# Nanobody variants against Arabidopsis DWA2

The target was WD repeat-containing protein DWA2 from Arabidopsis thaliana.

Target sequence: MQGGSSGIGYGLKYQARCISDVKADRDHTSFLTGTLSLKEENEVHLLRLSSGGSELLCEGLFSHPNEIWDLASSPFDQRIFSTVFSTGDSYGAAIWQIPEPYGQSNSSTLECVASLDAHVGKINCVLWCPSGNSDKLISMDEQNLVFWSLDSSKKSAEVLSKESAGMRHSLSGGAWNPHDVNSVAATSESSIQFWDLRTMKKNNSIERAHVRNVDYNLKREHILVSADDESGIHLWDLRKTKFPVQELPGHTHWTWAVRCNPEYEELILSVGTDSAVNLWFASASSEHKTSESPVEASRQRVNPLLNSYTDYEDSVYGLAWSSREPWIFASLSYDGRVVIESVKPFLPRR

Starting nanobody, numbered sequentially rather than by an antibody scheme: QLQLVESGGGLVQAGGSLRLSCTASGRTDEMGWFRQGPGKEREFVARINISGGSTYYADSVKGRFTISRDNAKNTLYLQMNSLKSEDTAVYYCAAEGHSHGLDYWGKGTRVTVSS

Modelled complex:
């Protein structure tokens, strides 16, 4: 009997796969999530953590025409988000706008700002430029990256460039480097690929099969975390990528997502198809804290797992830190259960 | 590569039952059954995630078909009861792979329901 009701819960009516922090909401800790149902109408929920932090309130409920497999809020406009959704035998992507007034409408119709139509194959993800130029996007299908310029006032998206990752790569996702807006990591069946958006060429790669998810450390310029289906979670110093600088066990089935904390650089969350959320302390950094941990030279003696949240009835697919309150995270399990937890007990001292 | 092998199809009288199996060669998450009848497009039948806690059915089979899985054997099942002639189809097993959605497909097993 684990503390199974310790988090703040919210229930979607249908199965769900995706949840996103609404980074651009400067007034509230908010999340967007969407359903994955065979009904013709799916739903997007805008959720707000109450000011007392005691409940999660639905501040918007919007129809979406298709099953939503991925969703990402614009980091610069709280009303703008992307979805990746089913189109029968394939997957597409579109950009949506929440109507005014934000956060006060529970039945309004979403406006489609753009369809990302430059793909022949199945679209797997949409990435938003994290800084600098808020109107730039990357979308990936199984073989191609497409770089877009979004014009919200004209309700259009223009292809800036498109490039193939190669015939044997099934691109599945990636992350935009927050320290270099010209650099994107893309995950594939055989590698993590690093793309230079100025040239649309791969500059480097890490050969590793079935990498499902990557994330950049927001405080450690050269640190990337990866999750793969066979060997768990790895930390990479991108200046020397032949070997990882740290390994974490991950999950007893697939590690579905991994997320670096936006403020506490040693904290990493992961979720998995073993119905768990794991909080990790990852000591590797650009400077390698070997002087503070001399016994960790060849293998980790100290258990890096700070906590495991196991009160879920189904696979956990969705994971988002709150940028506004970085000790808060949201998780989403397949049965549509959103849970908010605080990691304050595990925060590093000063 | 992940391989999916279906079995258990065959000829059955209307009102009868069949149980289909699909064995996967490795770890899977979401799995499902689809079918394609003569001259029709492929259609969804049922799907299930790894825990077996979330199941989903097409309206045409709800209450008659039951999807289940045995993770120790890497095997997906479809129990088909009260079969009708319109259930005649090739039944395909599908599984989620590296990217979103059901990317891996078996070669199918034929079910024929005679009147």

Every structure and every effect on binding described here was computed, not measured.

## 1. Asp29 to Trp

Changing the nanobody's Asp29 to Trp gave a variant predicted to bind worse than the start. The aspartate had rested against target Trp254, Thr273 and Tyr317, hydrogen-bonding to the tyrosine. With tryptophan, the model could not place the nanobody reliably, so a poor fit for the bulky indole was only a guess. The start remained the current lead.

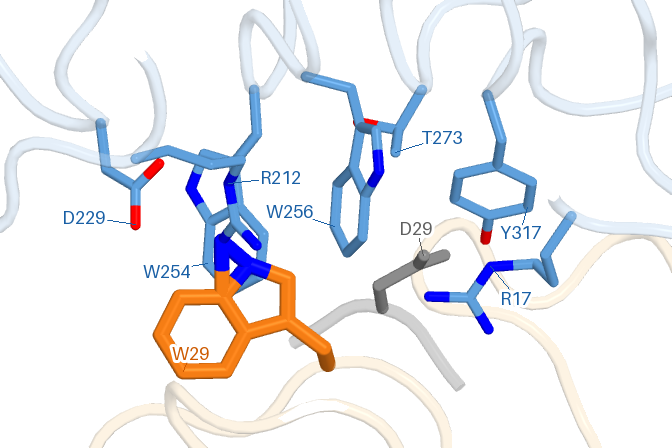
Asp29 to Trp, with the old side chain in gray, the new one in orange, and target residues including Trp254, Thr273 and Tyr317 in blue. Throughout, dashed lines are the polar contacts of just the one model drawn; a bond that most other predictions lack is treated as absent in the text.

## 2. His98 to Thr

His98 to Thr left predicted binding about the same and was not kept. The histidine had lain along target His210, Val211 and Arg212 and hydrogen-bonded to Ser172. In a shifted pose, threonine instead bonded to target Glu142 and touched Ser170 and Glu189. Binder Arg27 gained a salt bridge to target Asp229, while binder Asp29 lost its bond to Tyr317. The gains and losses apparently cancelled.

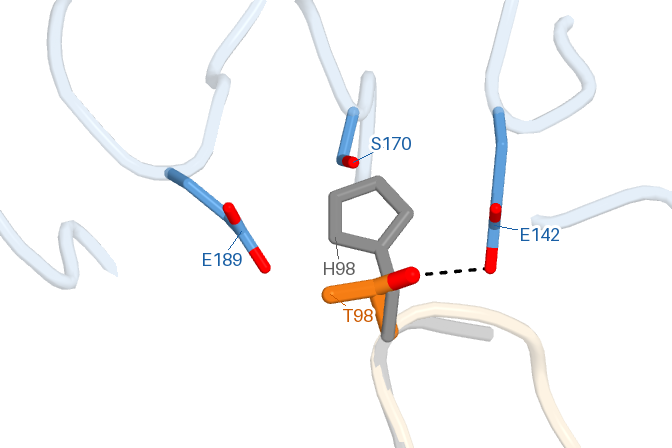
His98 to Thr near target Glu142, Ser170 and Glu189, with the old binder laid onto the new pose.

## 3. Ile50 to Ser

With Ile50 to Ser, the nanobody was less likely to bind, by the model, and the lead stood. Isoleucine had leaned on target His253 and Thr273, whereas the serine variant had no dependable pose. A small polar side chain may have been unable to cover that surface.

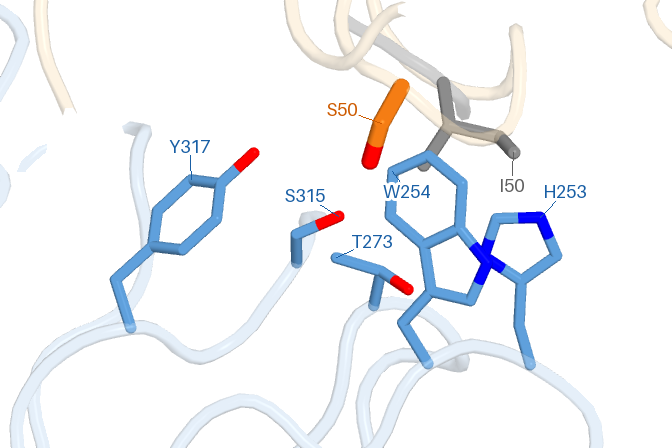
Ile50 to Ser beside target His253, Trp254 and Thr273.

## 4. Asp29 to Tyr

The Asp29 to Tyr variant was predicted to bind better and became the current lead. Tyrosine gave up aspartate's contacts with target Thr273 and Tyr317, settled against Arg212, Trp254 and Trp256, and hydrogen-bonded to Arg212 and Asp229. A ring tipped with a hydroxyl seemed to suit this aromatic patch with charged edges, which could explain why tryptophan had not helped. Elsewhere, binder Arg27 formed a salt bridge with target Asp229, and binder Tyr104 bonded to target Glu142.

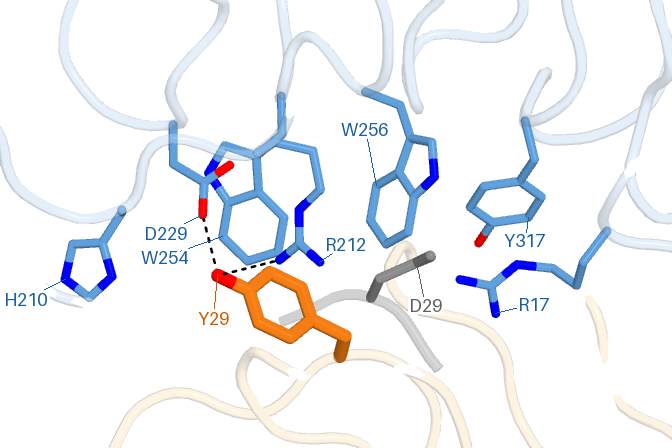
Asp29 to Tyr among target Arg212, Asp229, Trp254 and Trp256.

## 5. Ile50 to Ser alongside Tyr29

Made on the Tyr29 lead, Ile50 to Ser was predicted to bind far worse and was dropped. Here isoleucine had nestled among target Trp254, Trp256, Thr273 and Tyr317. Serine again left the placement uncertain, but those largely aromatic surroundings suggested a need for a nonpolar side chain.

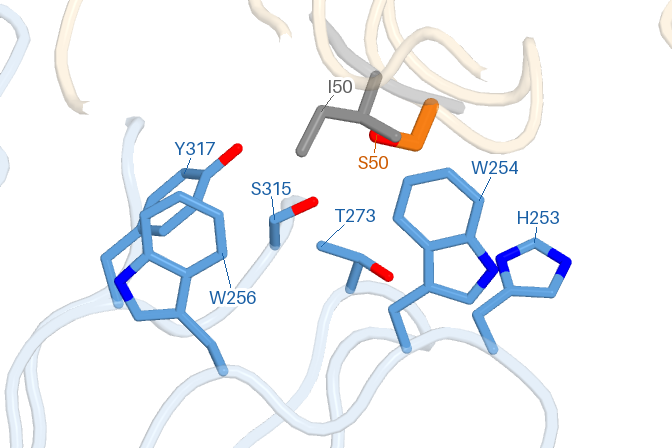
Ile50 to Ser with target Trp254, Trp256, Thr273 and Tyr317.

## 6. Asn49 to Asp

Asn49 to Asp made the nanobody far less likely to bind, by the model, so asparagine stayed. Its amide had hydrogen-bonded to target Asp314. Aspartate has nearly the same shape but replaces a donor with a negative charge, which would plausibly repel that partner. No trustworthy pose emerged to confirm this.

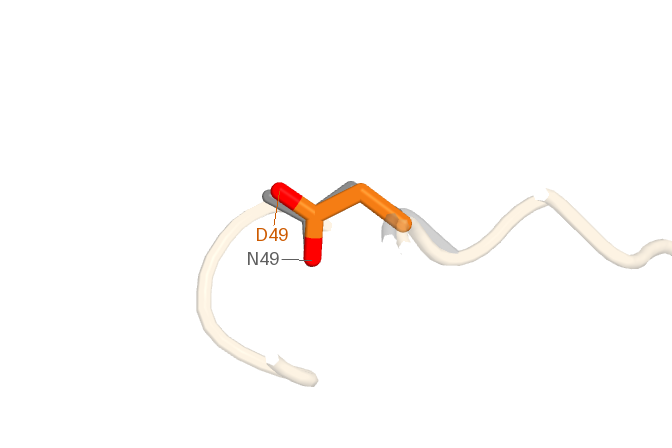
Asn49 to Asp, with the old binder laid onto the new pose and no target residue close enough to be drawn.

## 7. Ile50 to Pro

Ile50 to Pro produced a variant predicted to bind far better, and the current lead now carried Tyr29 and Pro50. Proline still touched target Trp254 and Thr273 but no longer Trp256 or Tyr317, so its own contacts did not explain the gain. Binder Glu30 exchanged its salt bridge to target Arg17 and hydrogen bond to Tyr334 for a bond to Tyr317, despite coming near the like-charged Asp314. Proline's rigid ring may have set the loop in a more suitable shape while keeping a nonpolar surface.

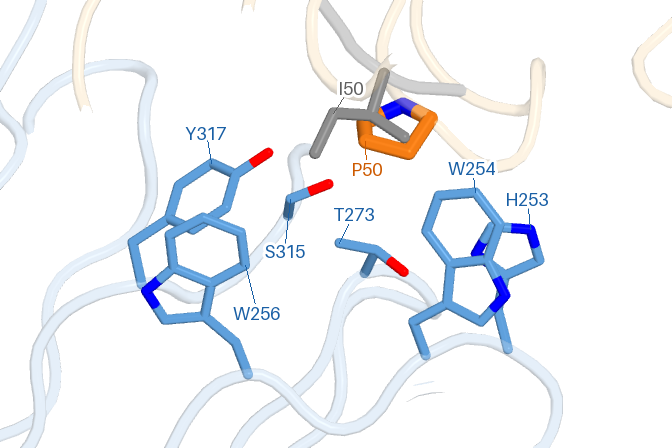
Ile50 to Pro near target Trp254, Trp256, Thr273 and Tyr317.

## 8. Arg47 to Val

Predicted binding was far worse after Arg47 to Val, and the lead was unchanged. Arginine had stretched along target Gln15 and Tyr334 and made a salt bridge with Asp314. The short valine held no consistent contact with the target, and binder Glu30 also lost its packing against target Tyr317 and Tyr334. Both reach and charge probably mattered.

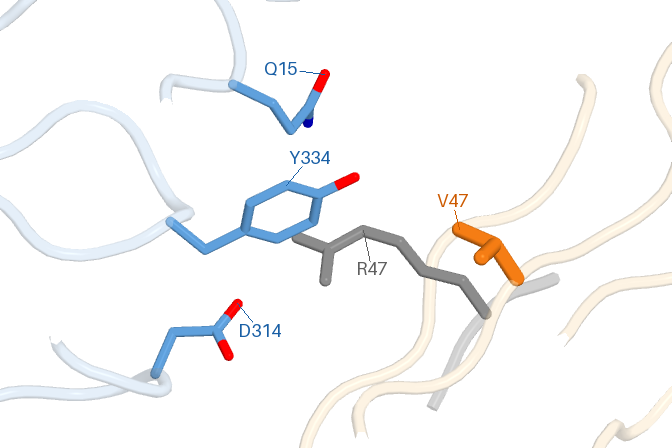
Arg47 to Val with target Gln15, Asp314 and Tyr334.

## 9. His98 to Asn

By the model, the His98 to Asn variant was about as likely to bind as the current lead, and it was not carried forward. Histidine had hydrogen-bonded to target Ser172 and Arg212 and touched Ser188, Glu189 and His210. Asparagine bonded to Ser170 and Arg212 and stayed against Glu189. As with threonine, a smaller polar residue seemed able to compensate by finding other partners.

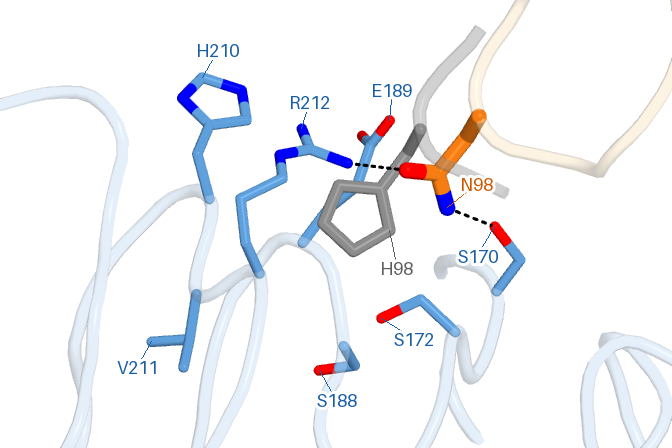
His98 to Asn among target Ser170, Ser172, Glu189 and Arg212.

## 10. His98 to Trp

With His98 to Trp, the nanobody was predicted to bind better, and Trp98 joined Tyr29 and Pro50 in the current lead. Tryptophan covered the same target residues as histidine and extended its packing to Ser170, Val211 and Arg212. It hydrogen-bonded to the backbone of Ser170, while its own backbone still bonded to Arg212. Nearby, binder His100 gained packing against target Lys122 and a bond to the backbone of Ile123. The indole probably filled the site more fully while still offering a donor.

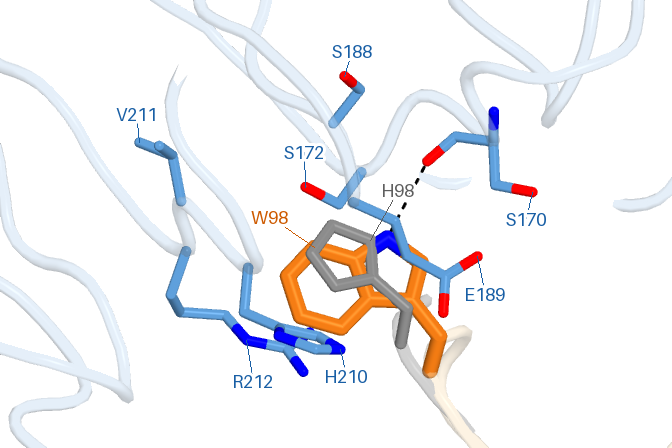
His98 to Trp among target Ser170, His210, Val211 and Arg212.

## 11. Glu30 to Val

The model rated the Glu30 to Val variant less likely to bind, so glutamate was retained. Valine removed a negative charge close to target Asp314 and still touched Tyr334, but it lost both the hydrogen bond and the packing with Tyr317. Those contacts were apparently worth more than relief from the repulsion.

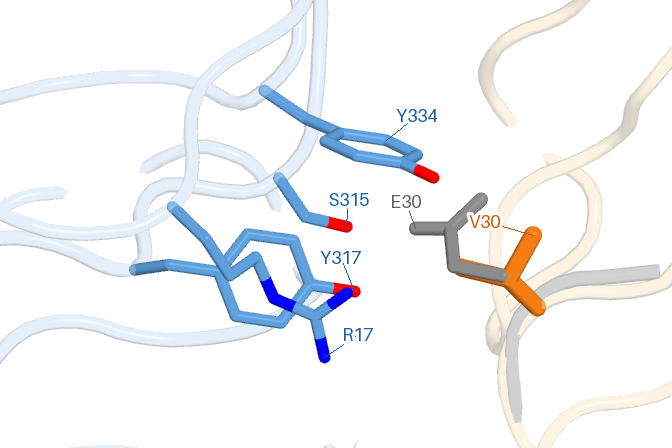
Glu30 to Val near target Arg17, Tyr317 and Tyr334.

## 12. Arg47 to Tyr

Arg47 to Tyr was predicted to bind worse and was set aside. Tyrosine lay against target Tyr334 and hydrogen-bonded to it, but arginine's contact with Gln15 and salt bridge to Asp314 were gone. Still reaching the target may have made this edit less costly than valine, although the two were made on different leads.

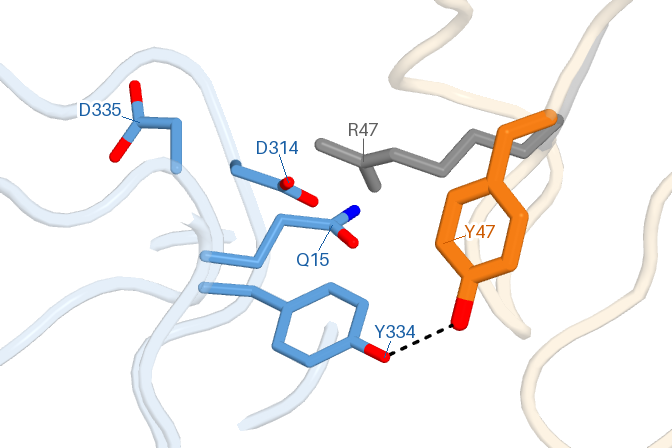
Arg47 to Tyr with target Gln15, Asp314, Tyr334 and Asp335.

## 13. Trp98 to Leu

Trp98 to Leu left the nanobody far less likely to bind, by the model, and tryptophan stayed. Leucine kept the backbone bond to target Arg212 but packed only against Ser172 and Glu189, with no bond to Ser170. Binder Arg27 lost its salt bridge to target Asp229, and binder Ser99 its bond to target Glu142. Leucine offered neither the indole's breadth nor the side-chain hydrogen bonding of histidine, threonine and asparagine, a likely handicap in so polar a site.

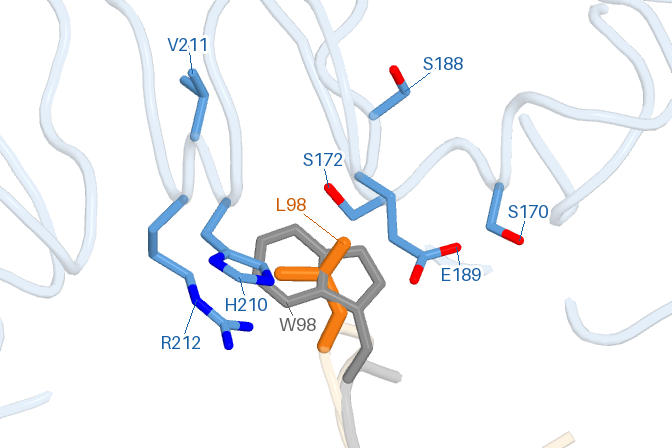
Trp98 to Leu among target Ser170, Ser172, Glu189 and Arg212.

## 14. Pro50 to Leu

The Pro50 to Leu variant was predicted to bind far worse and did not replace the lead. Leucine kept proline's contacts with target Trp254 and Thr273 and added His253, but the nanobody shifted. Binder Glu30 lost its bond to target Tyr317 and regained the links to Arg17 and Tyr334 seen with Ile50. That reversal supported the idea that proline acted through loop shape and the seating of the nanobody.

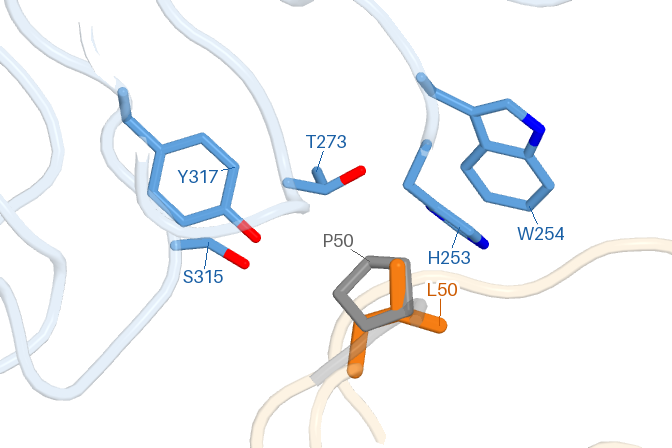
Pro50 to Leu beside target His253, Trp254 and Thr273.

## The highest-ranked design

The best variant combined Asp29 to Tyr, Ile50 to Pro and His98 to Trp. It was predicted to bind far better than the start, with a confidently modelled interface.

Final sequence: QLQLVESGGGLVQAGGSLRLSCTASGRTYEMGWFRQGPGKEREFVARINPSGGSTYYADSVKGRFTISRDNAKNTLYLQMNSLKSEDTAVYYCAAEGWSHGLDYWGKGTRVTVSS

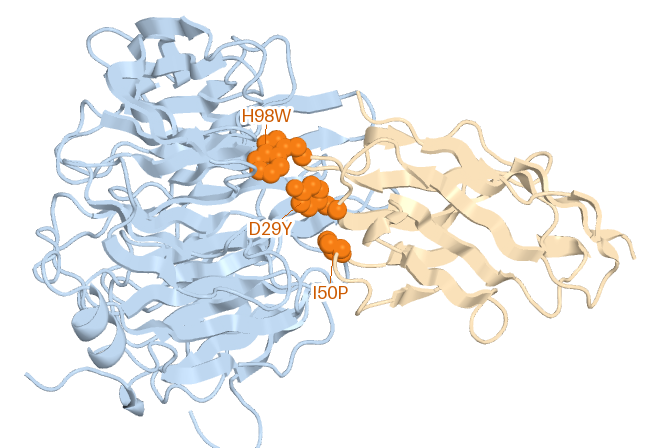
The whole final complex, with the target in pale blue, the nanobody in pale orange, and its Tyr29, Pro50 and Trp98 side chains as orange spheres.

## What DWA2 wants from a binder

Around target Trp254, the predictions favored tyrosine at binder position 29, where it could both meet the tryptophans and bond to target Asp229, and a compact, rigid proline at position 50. At binder position 98 they favored a broad aromatic side chain with a hydrogen-bond donor, spanning target Ser170 to Arg212. Smaller polar residues there performed about as well as histidine.

Near target Asp314, the model preferred a long, positive arginine at binder position 47 and a neutral amide at 49. It also preferred glutamate to valine at position 30, where the longer side chain reached target Tyr317.

The binder changes to avoid, by these predictions, were tryptophan at 29, valine at 30, valine or tyrosine at 47, aspartate at 49, serine or leucine at 50, and leucine at 98.